Substitutions in a nanobody against a DUF6894 protein from Aureimonas

We start with a nanobody of 122 residues, modeled against a DUF6894 domain-containing protein from Aureimonas. The target sequence may represent just one domain of that protein.

The target: MRYFLHLIQTYETVRDPEGSVHPNLADARGEAVDAARQMMSGAVRGGWDISDWAIEIADEHGVILDRLPFSSTLRPAERAASSPSPDADREVAAETNR

The starting nanobody: QVQLVESGGGLVQAGGSLRLSCAASGLRISYLTLGWFRQAPGKEREFVAAIDTRGSTKYADSVKGRFTISRDNSKNTQYLQMNSLKPEDTAVYYCAAHPLPISERADDYYYWGQGTQVTVSS

This is the structural model for those sequences.
Amino acid sequence: MRYFLHLIQTYETVRDPEGSVHPNLADARGEAVDAARQMMSGAVRGGWDISDWAIEIADEHGVILDRLPFSSTLRPAERAASSPSPDADREVAAETNR
Amino acid sequence: QVQLVESGGGLVQAGGSLRLSCAASGLRISYLTLGWFRQAPGKEREFVAAIDTRGSTKYADSVKGRFTISRDNSKNTQYLQMNSLKPEDTAVYYCAAHPLPISERADDYYYWGQGTQVTVSS
Repeated sequence: MRYFLHLIQTYETVRDPEGSVHPNLADARGEAVDAARQMMSGAVRGGWDISDWAIEIADEHGVILDRLPFSSTLRPAERAASSPSPDADREVAAETNR
Repeated sequence: QVQLVESGGGLVQAGGSLRLSCAASGLRISYLTLGWFRQAPGKEREFVAAIDTRGSTKYADSVKGRFTISRDNSKNTQYLQMNSLKPEDTAVYYCAAHPLPISERADDYYYWGQGTQVTVSS
């Protein structure tokens, strides 16, 4: 199927006029993830934060099938440093281990 | 990994023409502002031309009217048509790209080719 991967920047959209052929949406999403990461990698080296951009995936009829925020392609570094859970119930059995 | 590869350089007599190509891989150029820079021996790298995602162009004054930048998104390739070449156009020509608006500053471009030599004899 033909998918259109539009680049959504802060103040403008770079439309994909020709589209690209993918066997399914998951494959098209894979290209979008790779493109987002490639662009962010280059932008960071130049001192730019473009993580608020997105790629919108549409079909040949213009129906929006998915929207991939650039930031969603990155894992949060803070996952290892979880917020403290104040005093709510805890898994007591797990607390006795190191 | 994004790669840019230039071709089409060479030796040409003054008044002649060359067409440079820059093929990209690893990212579709439809997302990118594309540029050409050049560097002559002993000089700083200087801006030549750029084209943005909408087809808007900018040229250095020294090449305006003689050089034409273009893009073919379906081939993932950009081109620099160089006409009426002069000895002062002799340099290594580099293609460059980034996903931001047109810039004349080399430091703003993330992706670079290896360069192709253009030599214009008098």

Residues are numbered sequentially along each chain, with no antibody numbering scheme. Every structure here is computed, so read each effect on binding as a prediction, never as a measurement.

The nanobody sits across a target helix and the strands and loops beside it. From CDR1, L27 rests on the helix at A35 and M39, while R28 forms salt bridges with the target's D16 and E31 and a hydrogen bond to its S20. The nanobody's Y31 lies against target residues L7, A35, M39 and I55 and hydrogen-bonds to the backbone of L5. From CDR2, T53 meets the target's V14 and R54 pairs with its E12.

In CDR3, P99 lies against the target's M39 and W53 and makes a backbone hydrogen bond to Q9. L100 contacts the target's W48 and W53, and Y110 covers its G42, A43 and W48. Finally, the target's Q38 takes a backbone hydrogen bond from Y111 and touches the framework residue V2. This design is the current lead as we begin, and every substitution is made in the nanobody.

Trial 1 changes Y to S at position 31 and L to Y at position 100. Predicted binding is sharply reduced. The model cannot place this variant with confidence, so there are no new contacts to read. A ring is removed from the target's L7 and M39 while another is added beside its tryptophans, and this trial alone cannot apportion the blame.

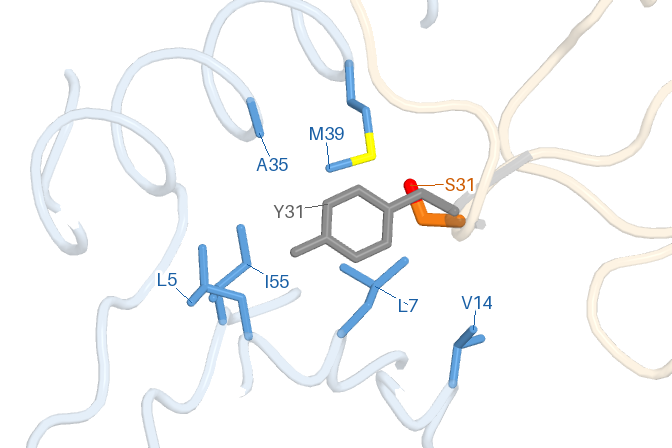
Y to S at position 31, laid onto the earlier design's pose near target L5, L7, M39 and I55, with the old side chain gray, the new one orange and target residues blue. In every panel, a dashed line is a polar contact in that particular model; a bond that most other predictions lack is treated as absent in the text.

Trial 2 tries L to I at position 100, and the predicted effect is negative. Leucine touches both W48 and W53 of the target, whereas isoleucine keeps only W48, and the neighboring P99 loses its hydrogen bond to Q9. The two side chains are equally large and similarly hydrophobic, so the likely issue is shape: isoleucine branches closer to the backbone.

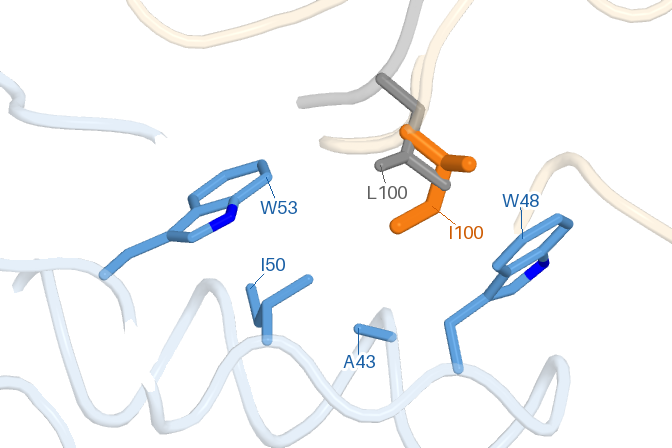
L to I at position 100, with target A43, W48, I50 and W53.

In trial 3, Y to F at position 111 is predicted to be neutral. Without the hydroxyl, the hydrogen bond to the target's Q38 backbone disappears and the ring only grazes that residue. The bond apparently contributes little, and we keep the starting design.

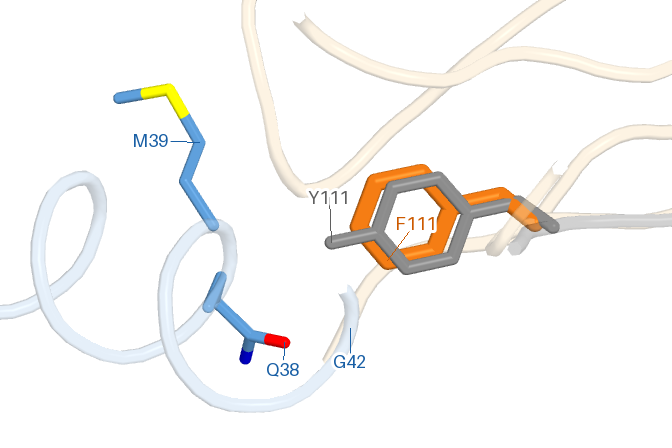
Y to F at position 111, with target Q38, M39 and G42.

Trial 4 makes Y to S at position 31 on its own. It comes out far behind in the prediction, with no reliable placement on the target. Serine has a hydroxyl but cannot span the hydrophobic surface of the target's L7, A35, M39 and I55. This substitution alone is enough to account for trial 1.

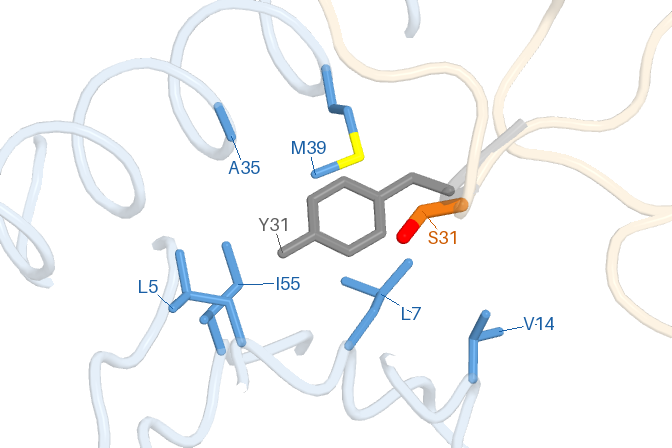
Y to S at position 31, laid onto the earlier design's pose beside target L5, L7, A35, M39 and I55.

For trial 5 we have Y to V at position 31, which is predicted to be strongly deleterious. The binding mode is again uncertain. Valine is hydrophobic, as this patch of the target is, but it is probably too short to reach the residues that the ring covers.

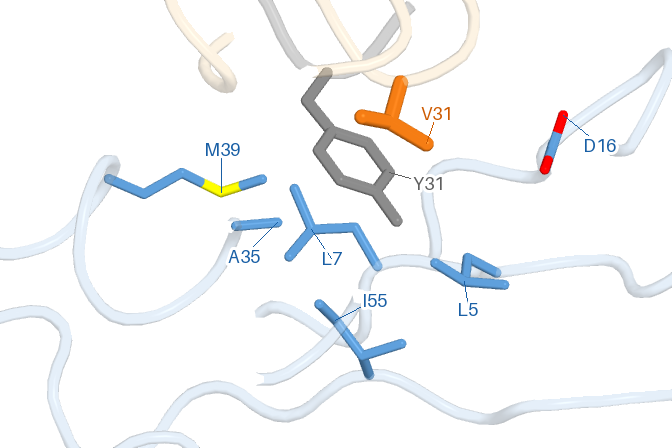
Y to V at position 31, with target L5, L7, A35, M39 and I55.

Trial 6 changes G to H at position 26 in CDR1, and predicted binding is essentially unchanged. Glycine and histidine both merely brush the target's Q38. The added side chain seems to find room but no useful partner, and it is not carried forward.

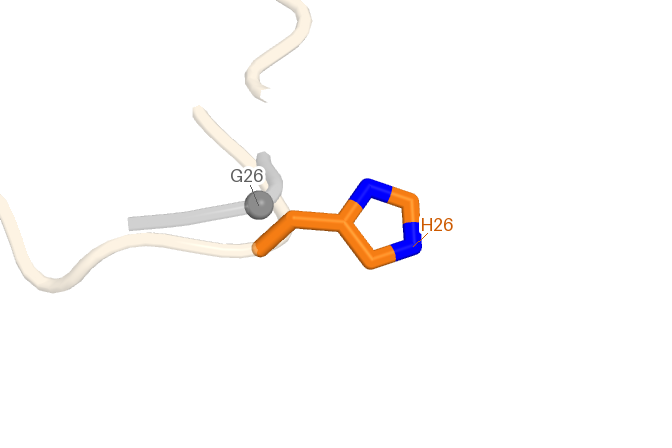
G to H at position 26, with no target residue close enough to be drawn.

With R to E at position 28, in trial 7, the predicted effect is strongly negative. Arginine pairs with the target's D16 and E31 and hydrogen-bonds to S20, while the glutamate variant has no dependable pose. Reversing the charge presumably trades those salt bridges for repulsion between carboxylates.

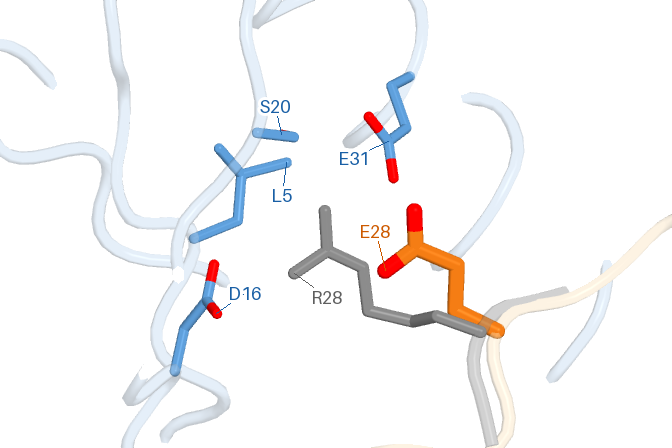
R to E at position 28, laid onto the earlier design's pose near target D16, S20 and E31.

Trial 8 combines L to G at position 100 with Y to W at position 110. The pair comes out behind in the prediction. Glycine gives up the target's W48 and W53 and scarcely reaches Q9. Tryptophan keeps G42 and A43, leaves W48, and adds M39, I50 and W53. Elsewhere, the nanobody's Y31 loses I55 and its R54 loses the salt bridge to E12. Removing the leucine is a plausible cost, but the two effects cannot be separated here.

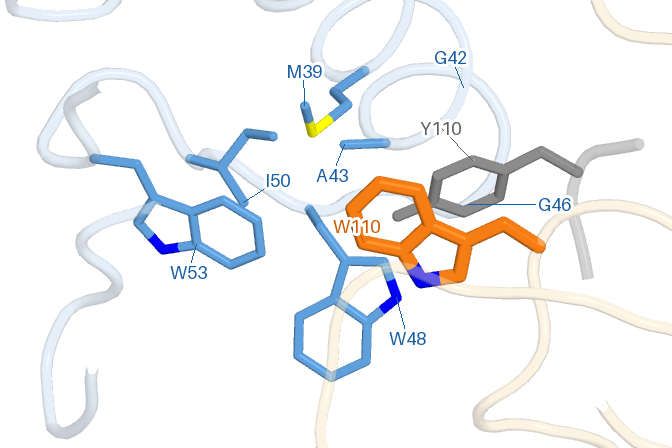
Y to W at position 110, with target M39, G42, A43, W48, I50 and W53.

Trial 9 is Y to L at position 31. Predicted binding is greatly reduced, and the model settles on no convincing complex. Leucine is longer than valine yet does not stand in for tyrosine either, which suggests that the target's L7, A35, M39 and I55 call for the breadth of a flat ring.

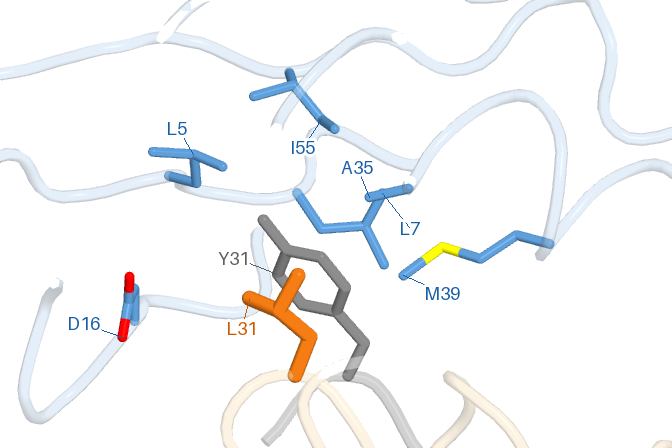
Y to L at position 31, with target L5, L7, A35, M39 and I55.

In trial 10, P to R at position 99 is predicted to be highly deleterious. Proline nestles against the target's M39 and W53, while the arginine variant cannot be positioned reliably. A long, charged side chain probably suits this nonpolar spot poorly, and CDR3 also loses the backbone restraint that proline provides.

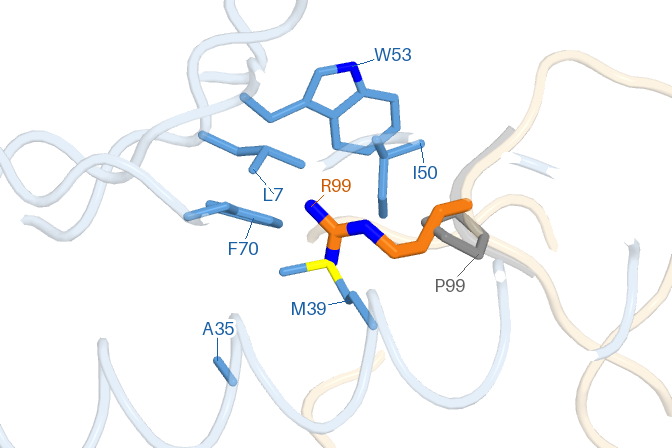
P to R at position 99, laid onto the earlier design's pose near target L7, M39, I50 and W53.

Trial 11 changes Y to S at position 110, and predicted binding is improved. Serine gives up the tyrosine's contacts with the target's A43 and W48, but stays against G42 and hydrogen-bonds to its backbone. A glycine leaves the backbone accessible, so this bond may explain the gain. The contacts do not settle it, since P99 also loses its bond to Q9. The S110 variant becomes the current lead.

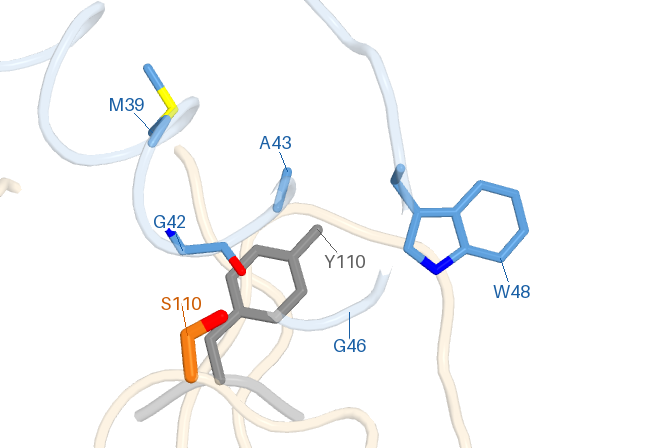
Y to S at position 110, with target G42, A43 and W48.

Trial 12 revisits Y to L at position 31, now alongside S110. It falls far behind the current lead in the prediction, once more without a trustworthy pose. The change in CDR3 evidently does not make up for losing the ring against the target's L7 and M39.

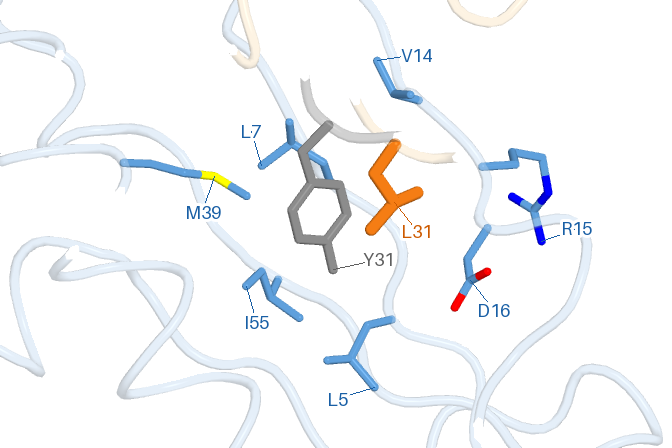
Y to L at position 31, with target L5, L7, M39 and I55.

Trial 13 pairs R to F at position 28 with Y to W at position 31. The predicted effect is severely negative, and the variant's placement is uncertain. Phenylalanine cannot form salt bridges with the target's D16 and E31, and tryptophan may be too bulky for the space tyrosine occupies. Either could be responsible.

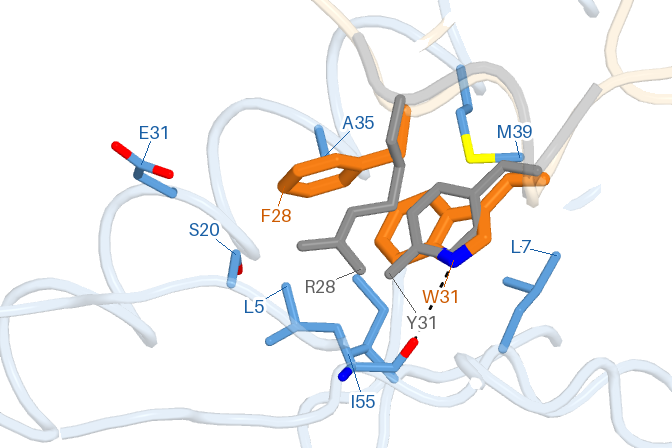
R to F at position 28 and Y to W at position 31, with target L5, L7, S20, E31 and M39.

Trial 14 makes Y to F at position 31 and Y to F at position 111. Together they are predicted to be beneficial. F31 loses the hydrogen bond to the target's L5 backbone but keeps the contacts with L7, A35, M39 and I55. F111 loses its bond to Q38 and only skims that residue.

So the ring at position 31 appears to matter more than its hydroxyl. The neutral result in trial 3 hints that F31 supplies the gain, but that was on a different background, and F31 is never tested alone. Both substitutions join S110 in the current lead.

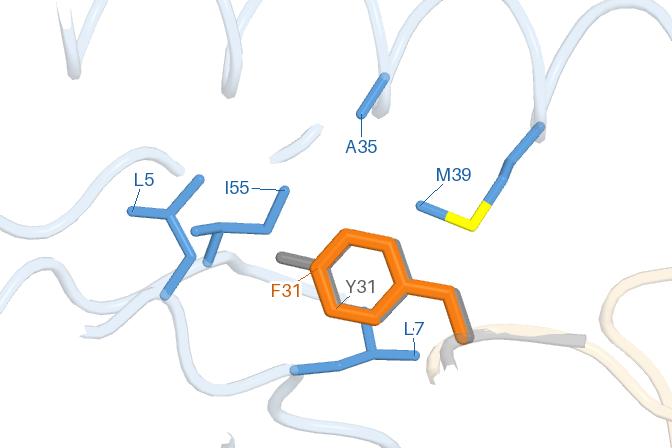
Y to F at position 31, with target L5, L7, A35, M39 and I55.

In trial 15, G to A at position 26 comes with F to L at position 31, and predicted binding is much reduced. In the current lead, G26 makes a backbone hydrogen bond to the target's Q38, which the alanine variant lacks. L31 keeps M39 and meets D16, but lets go of L7, A35 and I55, while the nanobody's R28 loses a contact with L5. This fits the earlier leucine results, although the alanine may contribute.

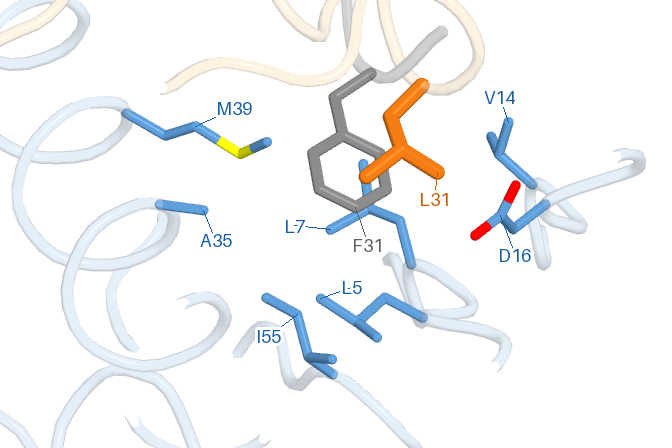
F to L at position 31, with target L7, D16, A35, M39 and I55.

Trial 16 changes D to E at position 108 and S to K at position 110. This variant comes out well behind in the prediction, by a large margin. Position 108 makes only glancing contact with the target's W48 either way. Lysine stays on G42 but loses the serine's hydrogen bond and lies against the target's R45, while the nanobody's L100 loses W53. Bringing two positive charges together is a plausible penalty, though neither substitution is isolated.

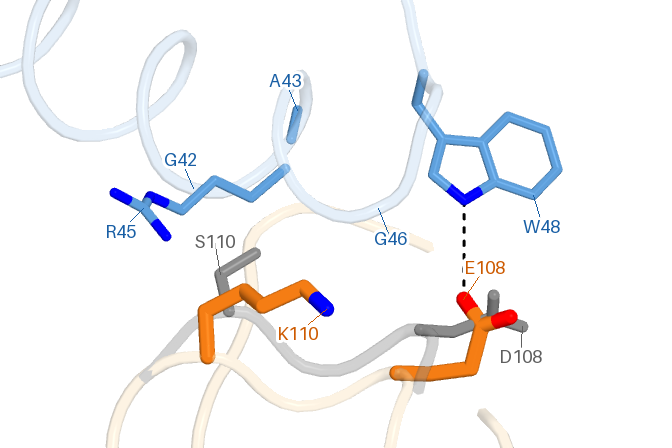
D to E at position 108 and S to K at position 110, with target G42, R45 and W48.

Trial 17 brings R to L at position 28 and S to A at position 30. The combination is predicted to be strongly deleterious, and it yields no credible pose. S30 hardly contacts the target, just brushing V14, whereas R28 engages L5, D16, S20 and E31. Losing the arginine is the likelier cause, in keeping with trial 7.

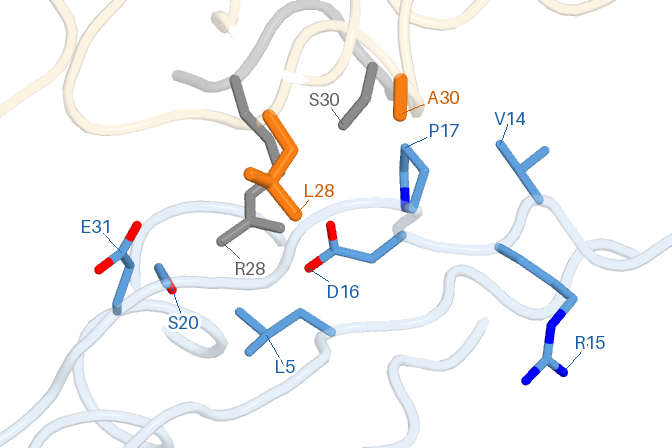
R to L at position 28 and S to A at position 30, with target V14, D16, S20 and E31.

Trial 18 is S to W at position 110, and the predicted effect is positive. Tryptophan gives up the serine's hydrogen bond but spreads over the target's G42, A43, W48 and I50. Around it, the nanobody's L27 gains contact with M39, F111 reaches G42, and P99 recovers its bond to Q9 while leaving I50. V2 and G26 lose their backbone bonds to Q38.

The small G42 and A43 probably leave room for a broad ring, and tryptophan extends to I50, which the original tyrosine does not. This also points to G100 as the likelier problem in trial 8. W110 enters the current lead.

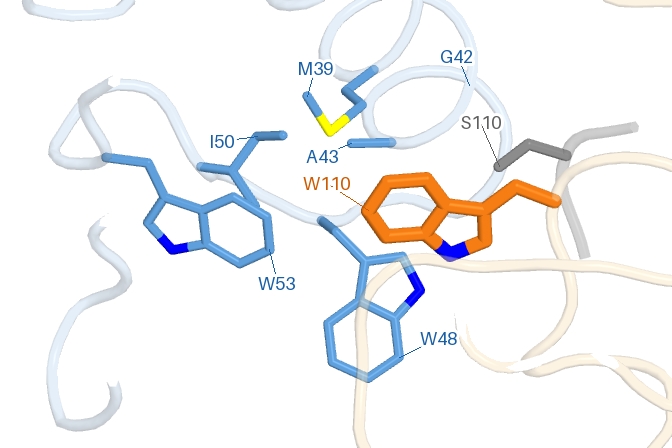
S to W at position 110, with target G42, A43, W48 and I50.

Trial 19 changes L to F at position 27. Predicted binding is sharply reduced. Phenylalanine keeps the leucine's contacts with the target's A35 and M39 and even adds Q38, so the contacts do not explain the loss. The larger ring may simply fit awkwardly against the helix.

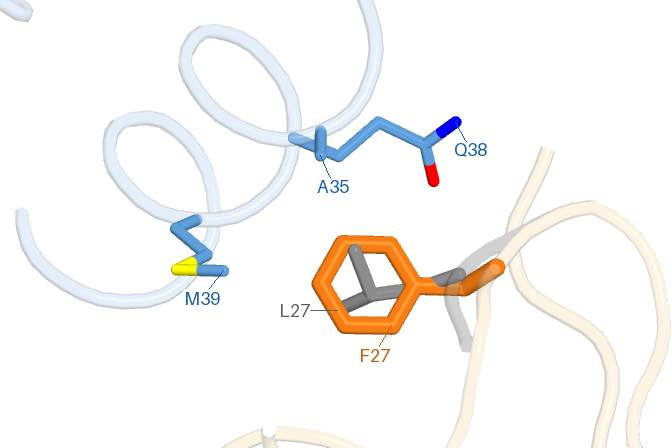
L to F at position 27, with target A35, Q38 and M39.

The best design overall is therefore the one from trial 18. Relative to the start, it carries Y to F at position 31, Y to W at position 110 and Y to F at position 111. Its predicted binding is greatly improved, and its interface is modeled with confidence.

The final nanobody: QVQLVESGGGLVQAGGSLRLSCAASGLRISFLTLGWFRQAPGKEREFVAAIDTRGSTKYADSVKGRFTISRDNSKNTQYLQMNSLKPEDTAVYYCAAHPLPISERADDYWFWGQGTQVTVSS

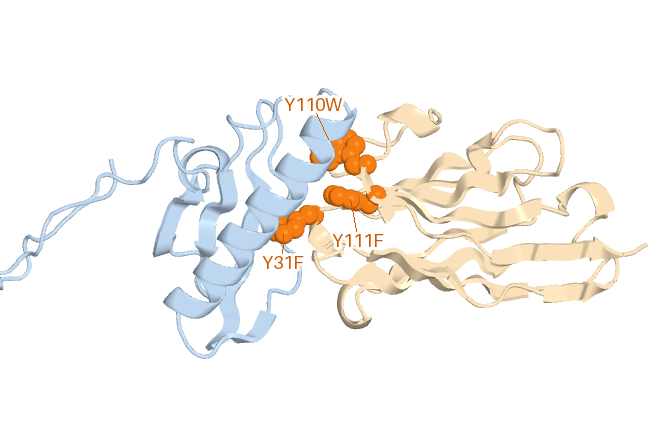
The whole final complex, with the target pale blue, the nanobody pale orange and the side chains that differ from the start as orange spheres.

So what does this target want from a binder? The predictions favor a six-membered aromatic ring at position 31, over the target's L5, L7, A35, M39 and I55, with phenylalanine in the best design. They favor arginine at position 28, facing the target's acidic D16 and E31. In CDR3 they favor proline at position 99 against M39 and W53, and leucine at position 100 against W48 and W53. At position 110, serine with its hydrogen bond does better than tyrosine, and tryptophan covering G42, A43, W48 and I50 does better than serine. Position 111 accepts either tyrosine or phenylalanine, and the CDR2 contacts remain untested.

The predictions argue against small or aliphatic side chains at position 31, loss of the positive charge at 28, arginine at 99, isoleucine at 100 and phenylalanine in place of leucine at 27. More tentatively, they argue against glycine at 100 and against lysine at 110, next to the target's R45. Overall, they favor keeping the salt bridges of R28 and matching each hydrophobic patch with a side chain of the right shape, even at the cost of a hydrogen bond.